The target was the CRISPR-associated endonuclease Cas2 from Gluconobacter.

Target sequence: MTSWIVSYDLRNAEGSQDYQPLWDYLKAHGAHRVQKSLWFLASPLSAKDLTKMLQSLIHPKDRILVAELVTNSWWVNAMPGTNDWVKANPPSR

Starting minibinder sequence: MSKRRREAVERLITLLADFEFLAQQILRDKRTGASAERTRYREELFREMAEDFMEQFFAFLEEEEDD

Co-folded model of the target and the binder:
């Protein structure tokens, strides 16, 4: 199990793209929203496999980044519950 | 079972759950009349993920215990 940072840029220019599957996936996997467009997510998948799964839930022209959350990480004014999430899902390295 | 093999099983189980979720979204696209572009994009990614899964699954079946 690895803790991931997931960041996206969902383009409004494509109009009525339905992102509910993305929100449902993130919620089903206990992801925590840290910033407006950035989540922490625990998954046993590789970064590549996790990115492909998330890519399938957004528009082809949307942007997404998946990076490993490591112990040498820091944040300021994260959304409530971030520290508790990291305690429950600590970085593996 | 070794830690490495347990982790591999966990990844395989997670990919199977992801396949079910993705298949439901493909069906949802058909019910909601999603564009051909959106549907083709998801189906292409689904094919890629299935190929990756099969590679991981066969590698798992062919591995011996690490210790």
């Amino acid at each position: 199990m690895t803790s991931w940072i997931v960041s996206y840029d969902l383009r409004n220019a494509e109009g009525s793209q339905d992102y509910q599957p993305l929100w449902d996936y993130l919620k089903a996997h206990g992801a925590h929203r840290v910033q407006k467009s950035l989540w922490f997510l625990a998954s046993p998948l590789s970064a590549k496999d996790l990115t492909k799964m998330l890519q399938s839930l957004i528009h082809p022209k949307d942007r997404i980044l998946v990076a490993e959350l490591v112990t040498n990480s820091w944040w300021v004014n994260a959304m409530p519950g971030t520290n508790d999430w990291v305690k429950a899902n600590p970085p593996s390295r | 079972m070794s830690k490495r093999r347990r982790e591999a099983v966990e990844r395989l189980i997670t990919l199977l759950a992801d396949f079910e979720f993705l298949a439901q979204q493909i069906l949802r696209d058909k019910r909601t009349g999603a564009s051909a572009e959106r549907t083709r994009y998801r189906e292409e990614l689904f094919r890629e993920m299935a190929e990756d899964f099969m590679e991981q699954f066969f590698a798992f079946l062919e591995e011996e215990e690490d210790d």

Every structure and outcome we will discuss was predicted by computation rather than measured.

## Candidate 1

We evaluated T14A+L15F, and this binder was predicted to bind more weakly than the incumbent, our starting design. On the binder's first helix, Thr14 had packed against target Pro44 and Leu45, and its neighbour Leu15 against target Leu45 and Asp49. With one side chain shortened and the other enlarged, no reliable pose emerged, and either mutation could have been responsible.

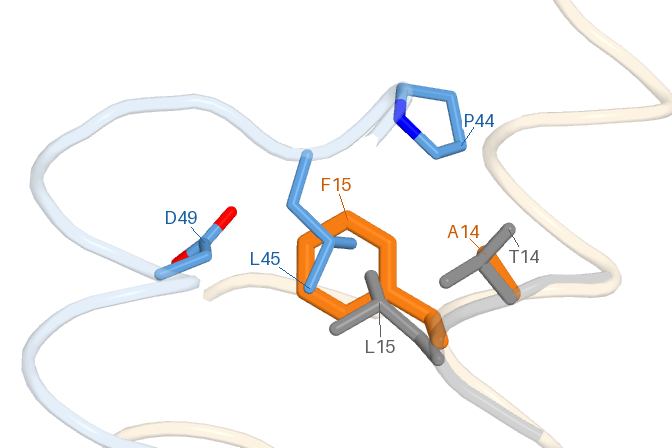
T14A+L15F beside target Pro44, Leu45 and Asp49, with old side chains gray, new ones orange and target residues blue. In every panel, a dashed line is a polar contact in that particular model; only those that persist from model to model count as bonds in the text.

## Candidate 2

Computed against the incumbent, Q25M came out essentially flat for binding. Methionine rested on target Pro21 just as the first helix's glutamine had, so we kept the starting design.

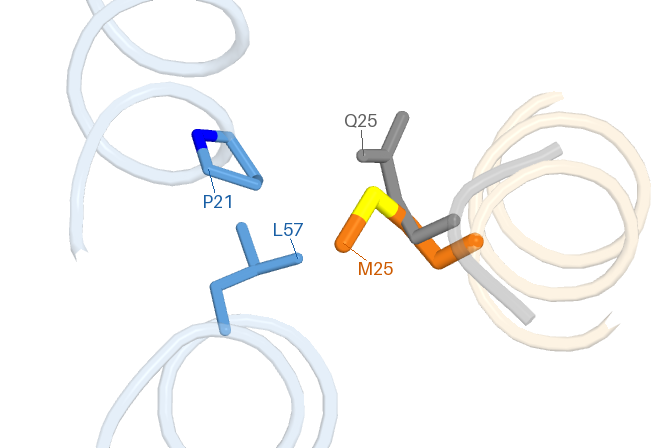
Q25M near target Pro21 and Leu57.

## Candidate 3

For this target, E37I+E48Q was modelled as about as good a binder as the incumbent, and was not retained. On the binder's second helix, position 37 had no steady contact before or after. Position 48 exchanged a salt bridge to target Lys52 for a hydrogen bond, suggesting that a neutral polar partner could serve that lysine.

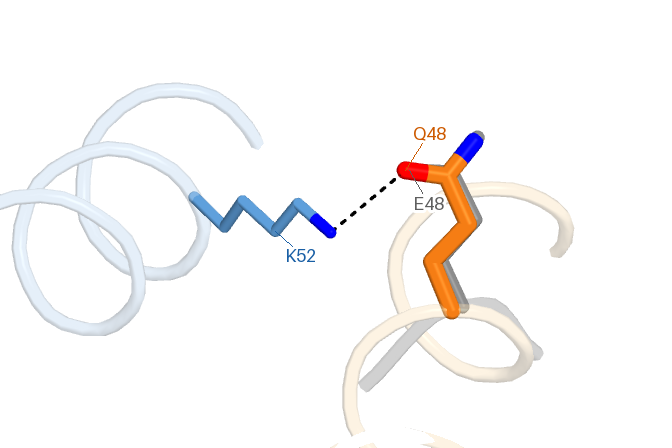
E48Q beside target Lys52.

## Candidate 4

The predicted effect of L15F+Q25R on binding was detrimental. Binder Leu15 had touched target Leu45 and Asp49, and binder Gln25 target Pro21, but the variant could not be placed confidently. Phenylalanine at 15 was again a suspect, though the new charge beside a nonpolar proline might also have mattered.

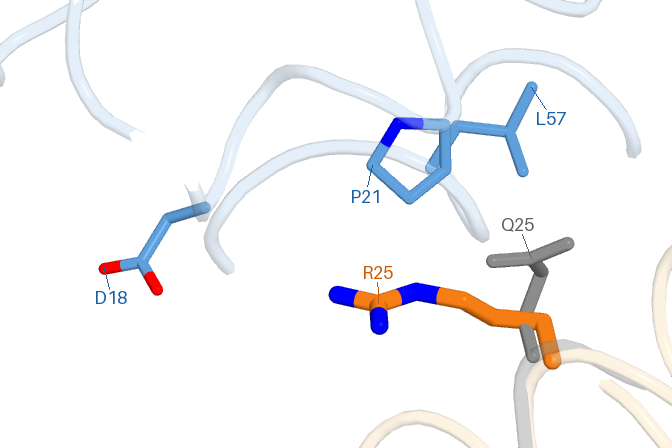
Q25R with target Asp18, Pro21 and Leu57.

## Candidate 5

The binder was modified through R38Q+R42E, and its predicted affinity fell. On its second helix, Arg38 had only grazed target Gln17 and Asp18, while binder Arg42 had hydrogen-bonded to the backbone of target Ser56. Glutamate cannot donate such a bond, a plausible cause, although the mutations came together and the new pose was uncertain.

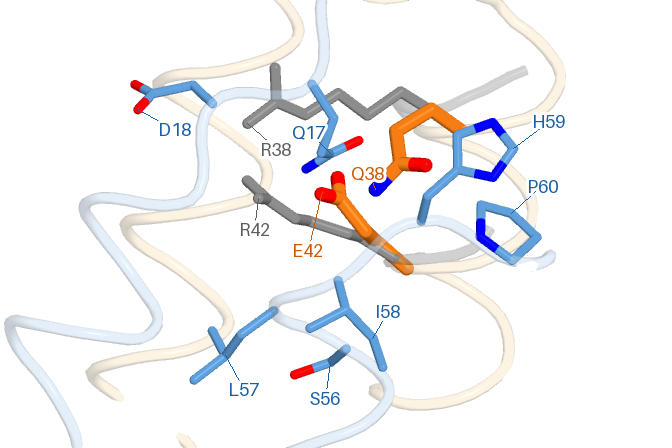
R38Q+R42E near target Gln17, Asp18 and Ser56 through Pro60.

## Candidate 6

We evaluated L15R, and this binder was expected to bind about as strongly as the incumbent. Arginine preserved the packing on target Leu45 and Asp49 and added a salt bridge to the latter, while binder Glu10 lost touch with target Pro44. A long, flexible side chain apparently fitted, but without a net gain we kept leucine.

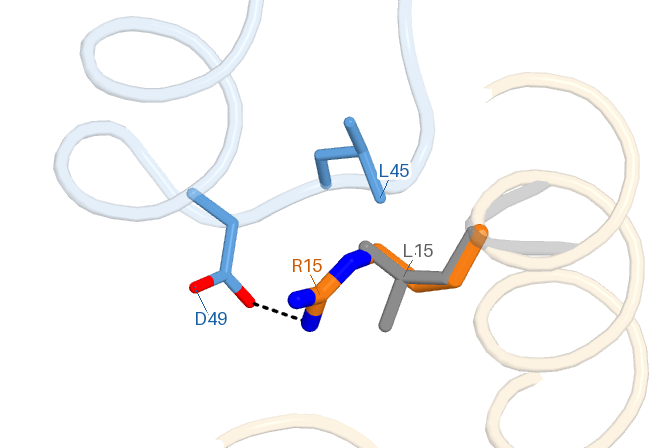
L15R beside target Leu45 and Asp49.

## Candidate 7

Computed against the incumbent, D18Y+Y41F came out negative for binding. Binder Asp18, on the first helix, had hydrogen-bonded to target Tyr25 and packed against it and Met53. Binder Tyr41, on the second, had hydrogen-bonded to target Gln55. Extra bulk at 18 or the missing hydroxyl at 41 might explain why no convincing complex appeared.

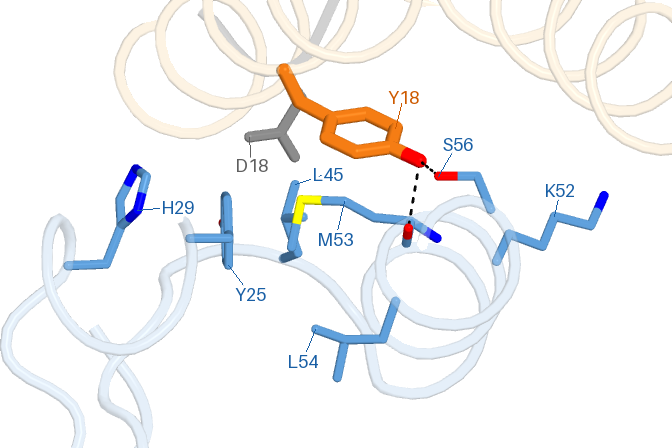
D18Y among target residues including Tyr25, His29 and Met53.

## Candidate 8

For this target, F21L+E37K was a worse predicted binder than the incumbent. The first helix's Phe21 had nestled among target Pro21, Asp24, Tyr25, Met53 and Leu57, whereas binder Glu37 had no lasting partner. Leucine may have underfilled that largely hydrophobic patch, but we had neither a trustworthy pose nor a single mutation to confirm it.

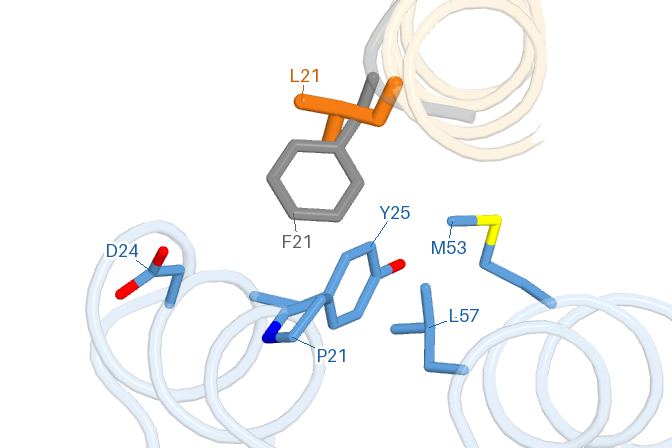
F21L with target Pro21, Asp24, Tyr25, Met53 and Leu57.

## Candidate 9

The modelled effect of Y41E+R42Y on binding was unfavorable. Binder Tyr41 had lain against target Gln55 and Pro60, with binder Arg42 bonded to the backbone of target Ser56. The variant's placement was unresolved. Losing the ring at 41, the arginine at 42, or both could have loosened this region.

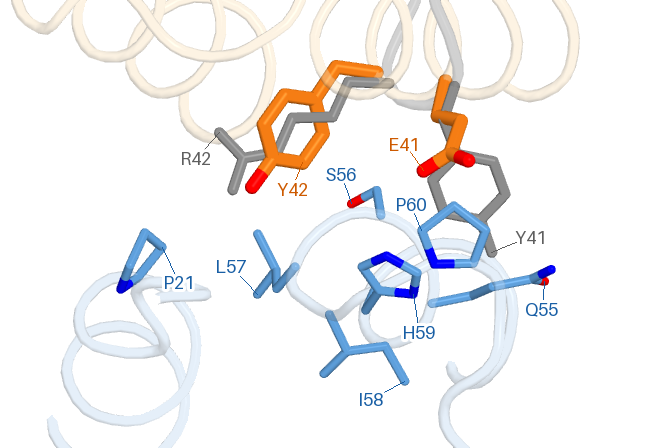
Y41E+R42Y laid onto the earlier design's pose, near target Pro21 and Gln55 through Pro60.

## Candidate 10

With L45D+M49F, the binder's predicted affinity held roughly steady, and the incumbent stayed. On the second helix, position 45 kept target Ser56 but lost Gln55, and position 49 kept target Met53 but lost Lys52. Binder Leu22 shifted from target Ser56 to Met53, binder Glu10 left target Pro44, and binder Tyr41 lost its hydrogen bond. The contacts did not explain why these losses cost so little.

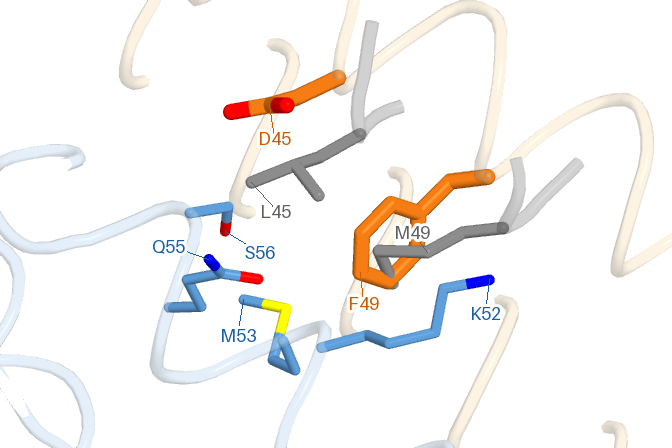
L45D+M49F beside target Lys52, Met53, Gln55 and Ser56.

## Candidate 11

We evaluated L45V, and its predicted binding was about as strong as the incumbent's. The smaller valine still met target Ser56 and touched Lys52 in place of Gln55. Binder position 45 seemed tolerant, and leucine remained.

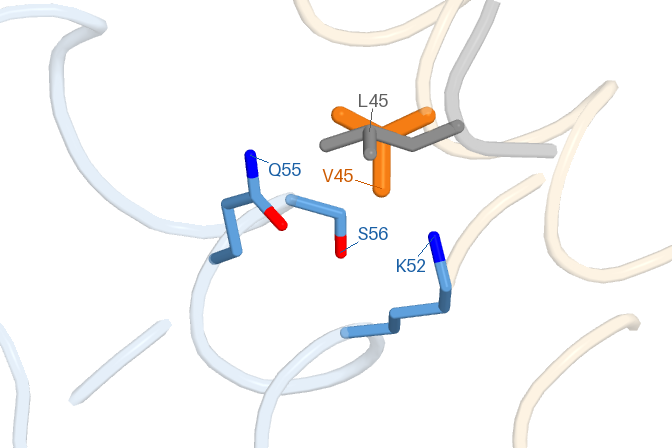
L45V with target Lys52, Gln55 and Ser56.

## Candidate 12

For R28Y+D52W, the computed outcome against the incumbent was negative for binding. Binder Arg28 had formed a salt bridge with target Asp18, and binder Asp52 with target Lys52, though it also sat near the like-charged target Asp49. Aromatic replacements gave no dependable pose, perhaps through lost charge pairing or added bulk.

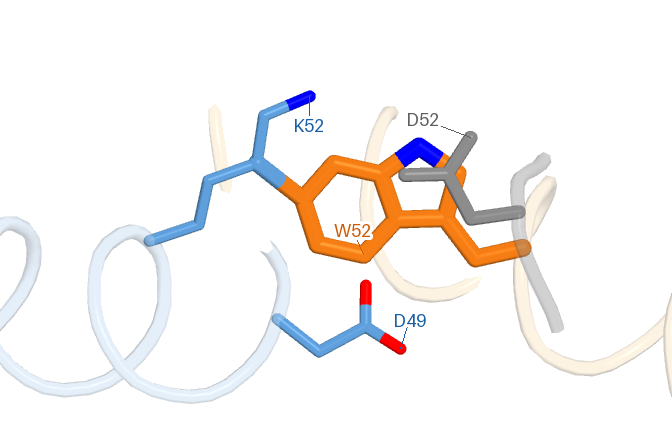
D52W beside target Asp49 and Lys52.

## Candidate 13

For this target, Y41H was predicted to be a better binder than the incumbent, and took its place. Histidine kept the packing on target Gln55 and Pro60, and replaced tyrosine's hydrogen bond to Gln55 with bonds to the backbone of target Gln55 and Ile58. The smaller polar ring probably suited the backbone exposed where the target's helix ended. Binder Arg11 also gained contact with target Leu45, and binder Glu37 with target Pro60.

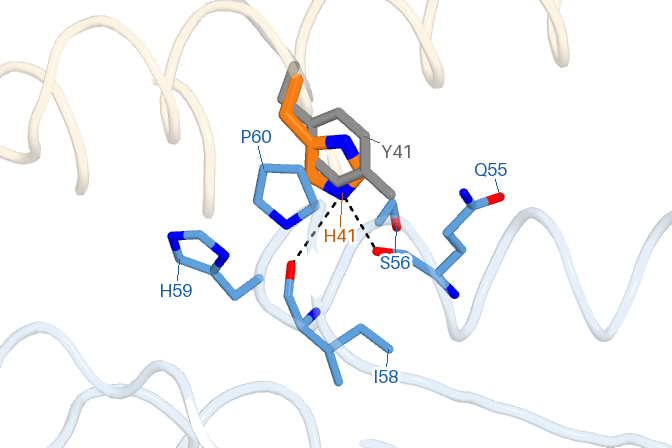
Y41H near target Gln55, Ile58 and Pro60.

## Candidate 14

The predicted effect of E10L+M49L on binding was favorable, and both mutations joined Y41H in the incumbent. On the first helix, Leu10 packed on target Pro44 as glutamate had, now offering a nonpolar surface. Binder Leu49 kept methionine's contacts with target Lys52 and Met53 and also reached target Asp49.

Elsewhere, binder Leu22, Leu45 and Asp52 gained packing on target Met53, Lys52 and Asp49 respectively, while binder Leu15 lost target Asp49. A snugger fit seemed likely, but neither mutation could be credited alone.

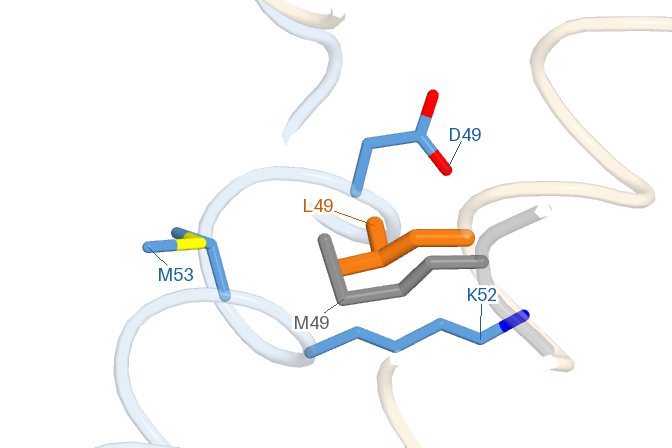
M49L beside target Asp49, Lys52 and Met53.

## Candidate 15

The binder was altered through D18T+L49F, and its predicted affinity fell far below the incumbent's. Binder Asp18 had hydrogen-bonded to target Tyr25, and binder Leu49 had rested on target Asp49, Lys52 and Met53. No credible arrangement was found. Because phenylalanine at 49 had been tolerated in candidate 10, suspicion leaned toward threonine, though the surrounding sequence differed.

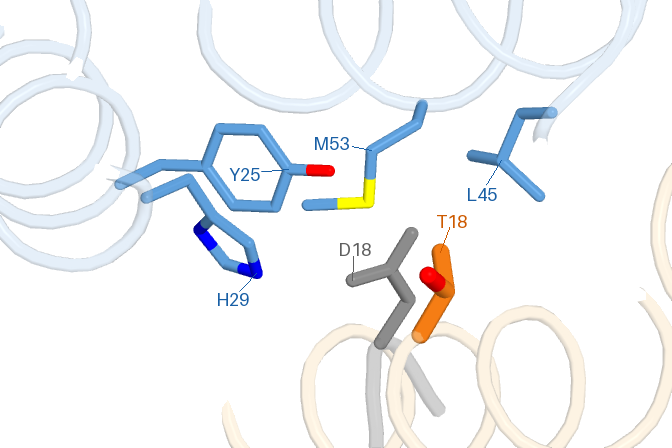
D18T with target Tyr25, His29, Leu45 and Met53.

## Candidate 16

We evaluated D18L, and this binder was predicted to bind far more weakly than the incumbent. This mutation alone left the complex ill-defined. Leucine is close to aspartate in size but cannot hydrogen-bond to target Tyr25. Since tyrosine and threonine also appeared in losing variants, the site probably favored the short carboxylate specifically.

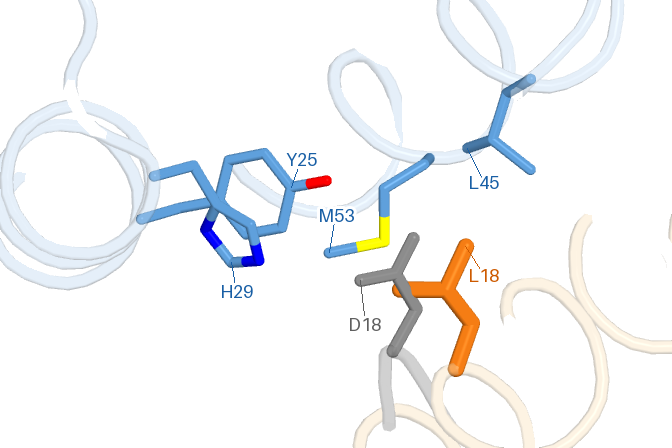
D18L with target Tyr25, His29, Leu45 and Met53.

## Candidate 17

Computed against the incumbent, Q25L+D52S was strongly positive for binding, and we carried both mutations forward. Binder Leu25 kept glutamine's contact with target Pro21, now with a hydrophobic side chain. Binder Ser52 gave up the salt bridge to target Lys52, but hydrogen-bonded to target Asp49, where like charges had previously faced each other.

Relief of that repulsion by a small polar residue was a plausible explanation. Tryptophan had removed the charge too, in a losing pair, but is far bulkier. Still, no variant separated serine's contribution from leucine's.

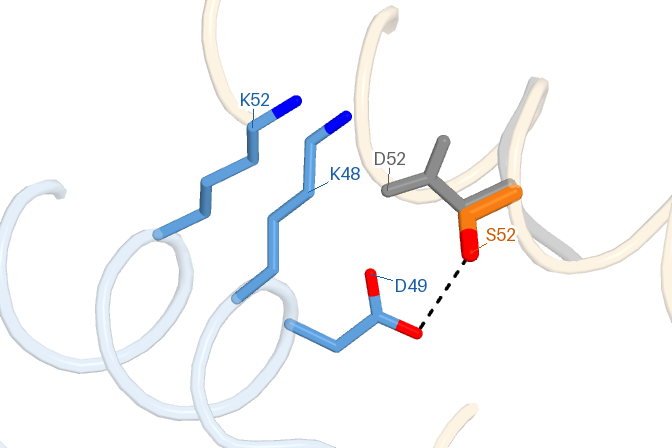
D52S near target Lys48, Asp49 and Lys52.

## Candidate 18

For this target, L15I+F21Q was modelled as a far worse binder than the incumbent. Binder Ile15 still touched target Leu45. Binder Gln21, however, lost the ring's contacts with target Pro21, Tyr25 and Leu57 and met only Met53, which binder Leu22 no longer reached. Lost aromatic packing was the likelier cause, consistent with candidate 8, although never tested alone.

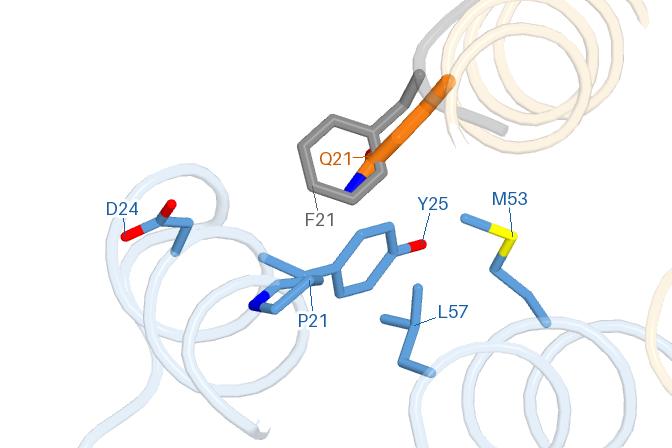
F21Q with target Pro21, Asp24, Tyr25, Met53 and Leu57.

## What the predictions favored

The best design was candidate 17, carrying E10L+Q25L+Y41H+M49L+D52S. It was predicted to bind far better than the start, with a confidently modelled interface.

Final sequence: MSKRRREAVLRLITLLADFEFLAQLILRDKRTGASAERTRHREELFRELAESFMEQFFAFLEEEEDD

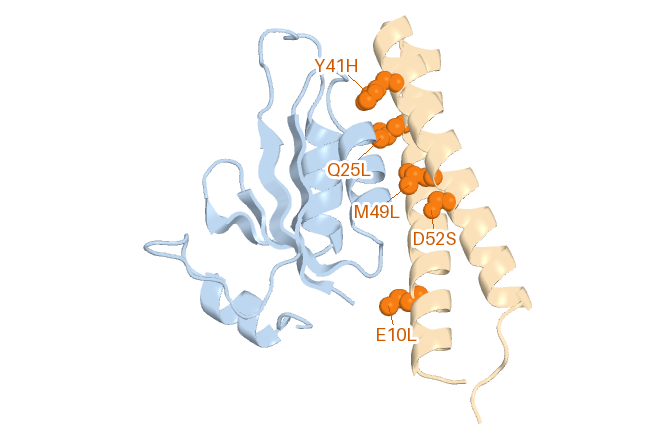
The whole final complex, with the target pale blue, the binder pale orange and side chains that differ from the start as orange spheres.

On the binder's first helix, the predictions favored aspartate at 18, hydrogen-bonded to target Tyr25, and apparently an aromatic ring at 21, against target Pro21, Tyr25 and Leu57. Leucines at 10 and 25 covered target Pro44 and Pro21, each introduced as half of a successful pair.

On the second helix, they favored histidine at 41 and arginine at 42 for bonding to the target's backbone, leucine at 49 for packing, and a small, neutral hydrogen-bonding residue at 52, facing target Asp49. Binder positions 45 and 48 seemed more forgiving.

The clearest thing to avoid was a hydrophobic replacement for binder Asp18. On evidence from paired mutations only, the predictions also discouraged giving up binder Phe21 or Arg42, and placing bulky rings at binder positions 15 or 52.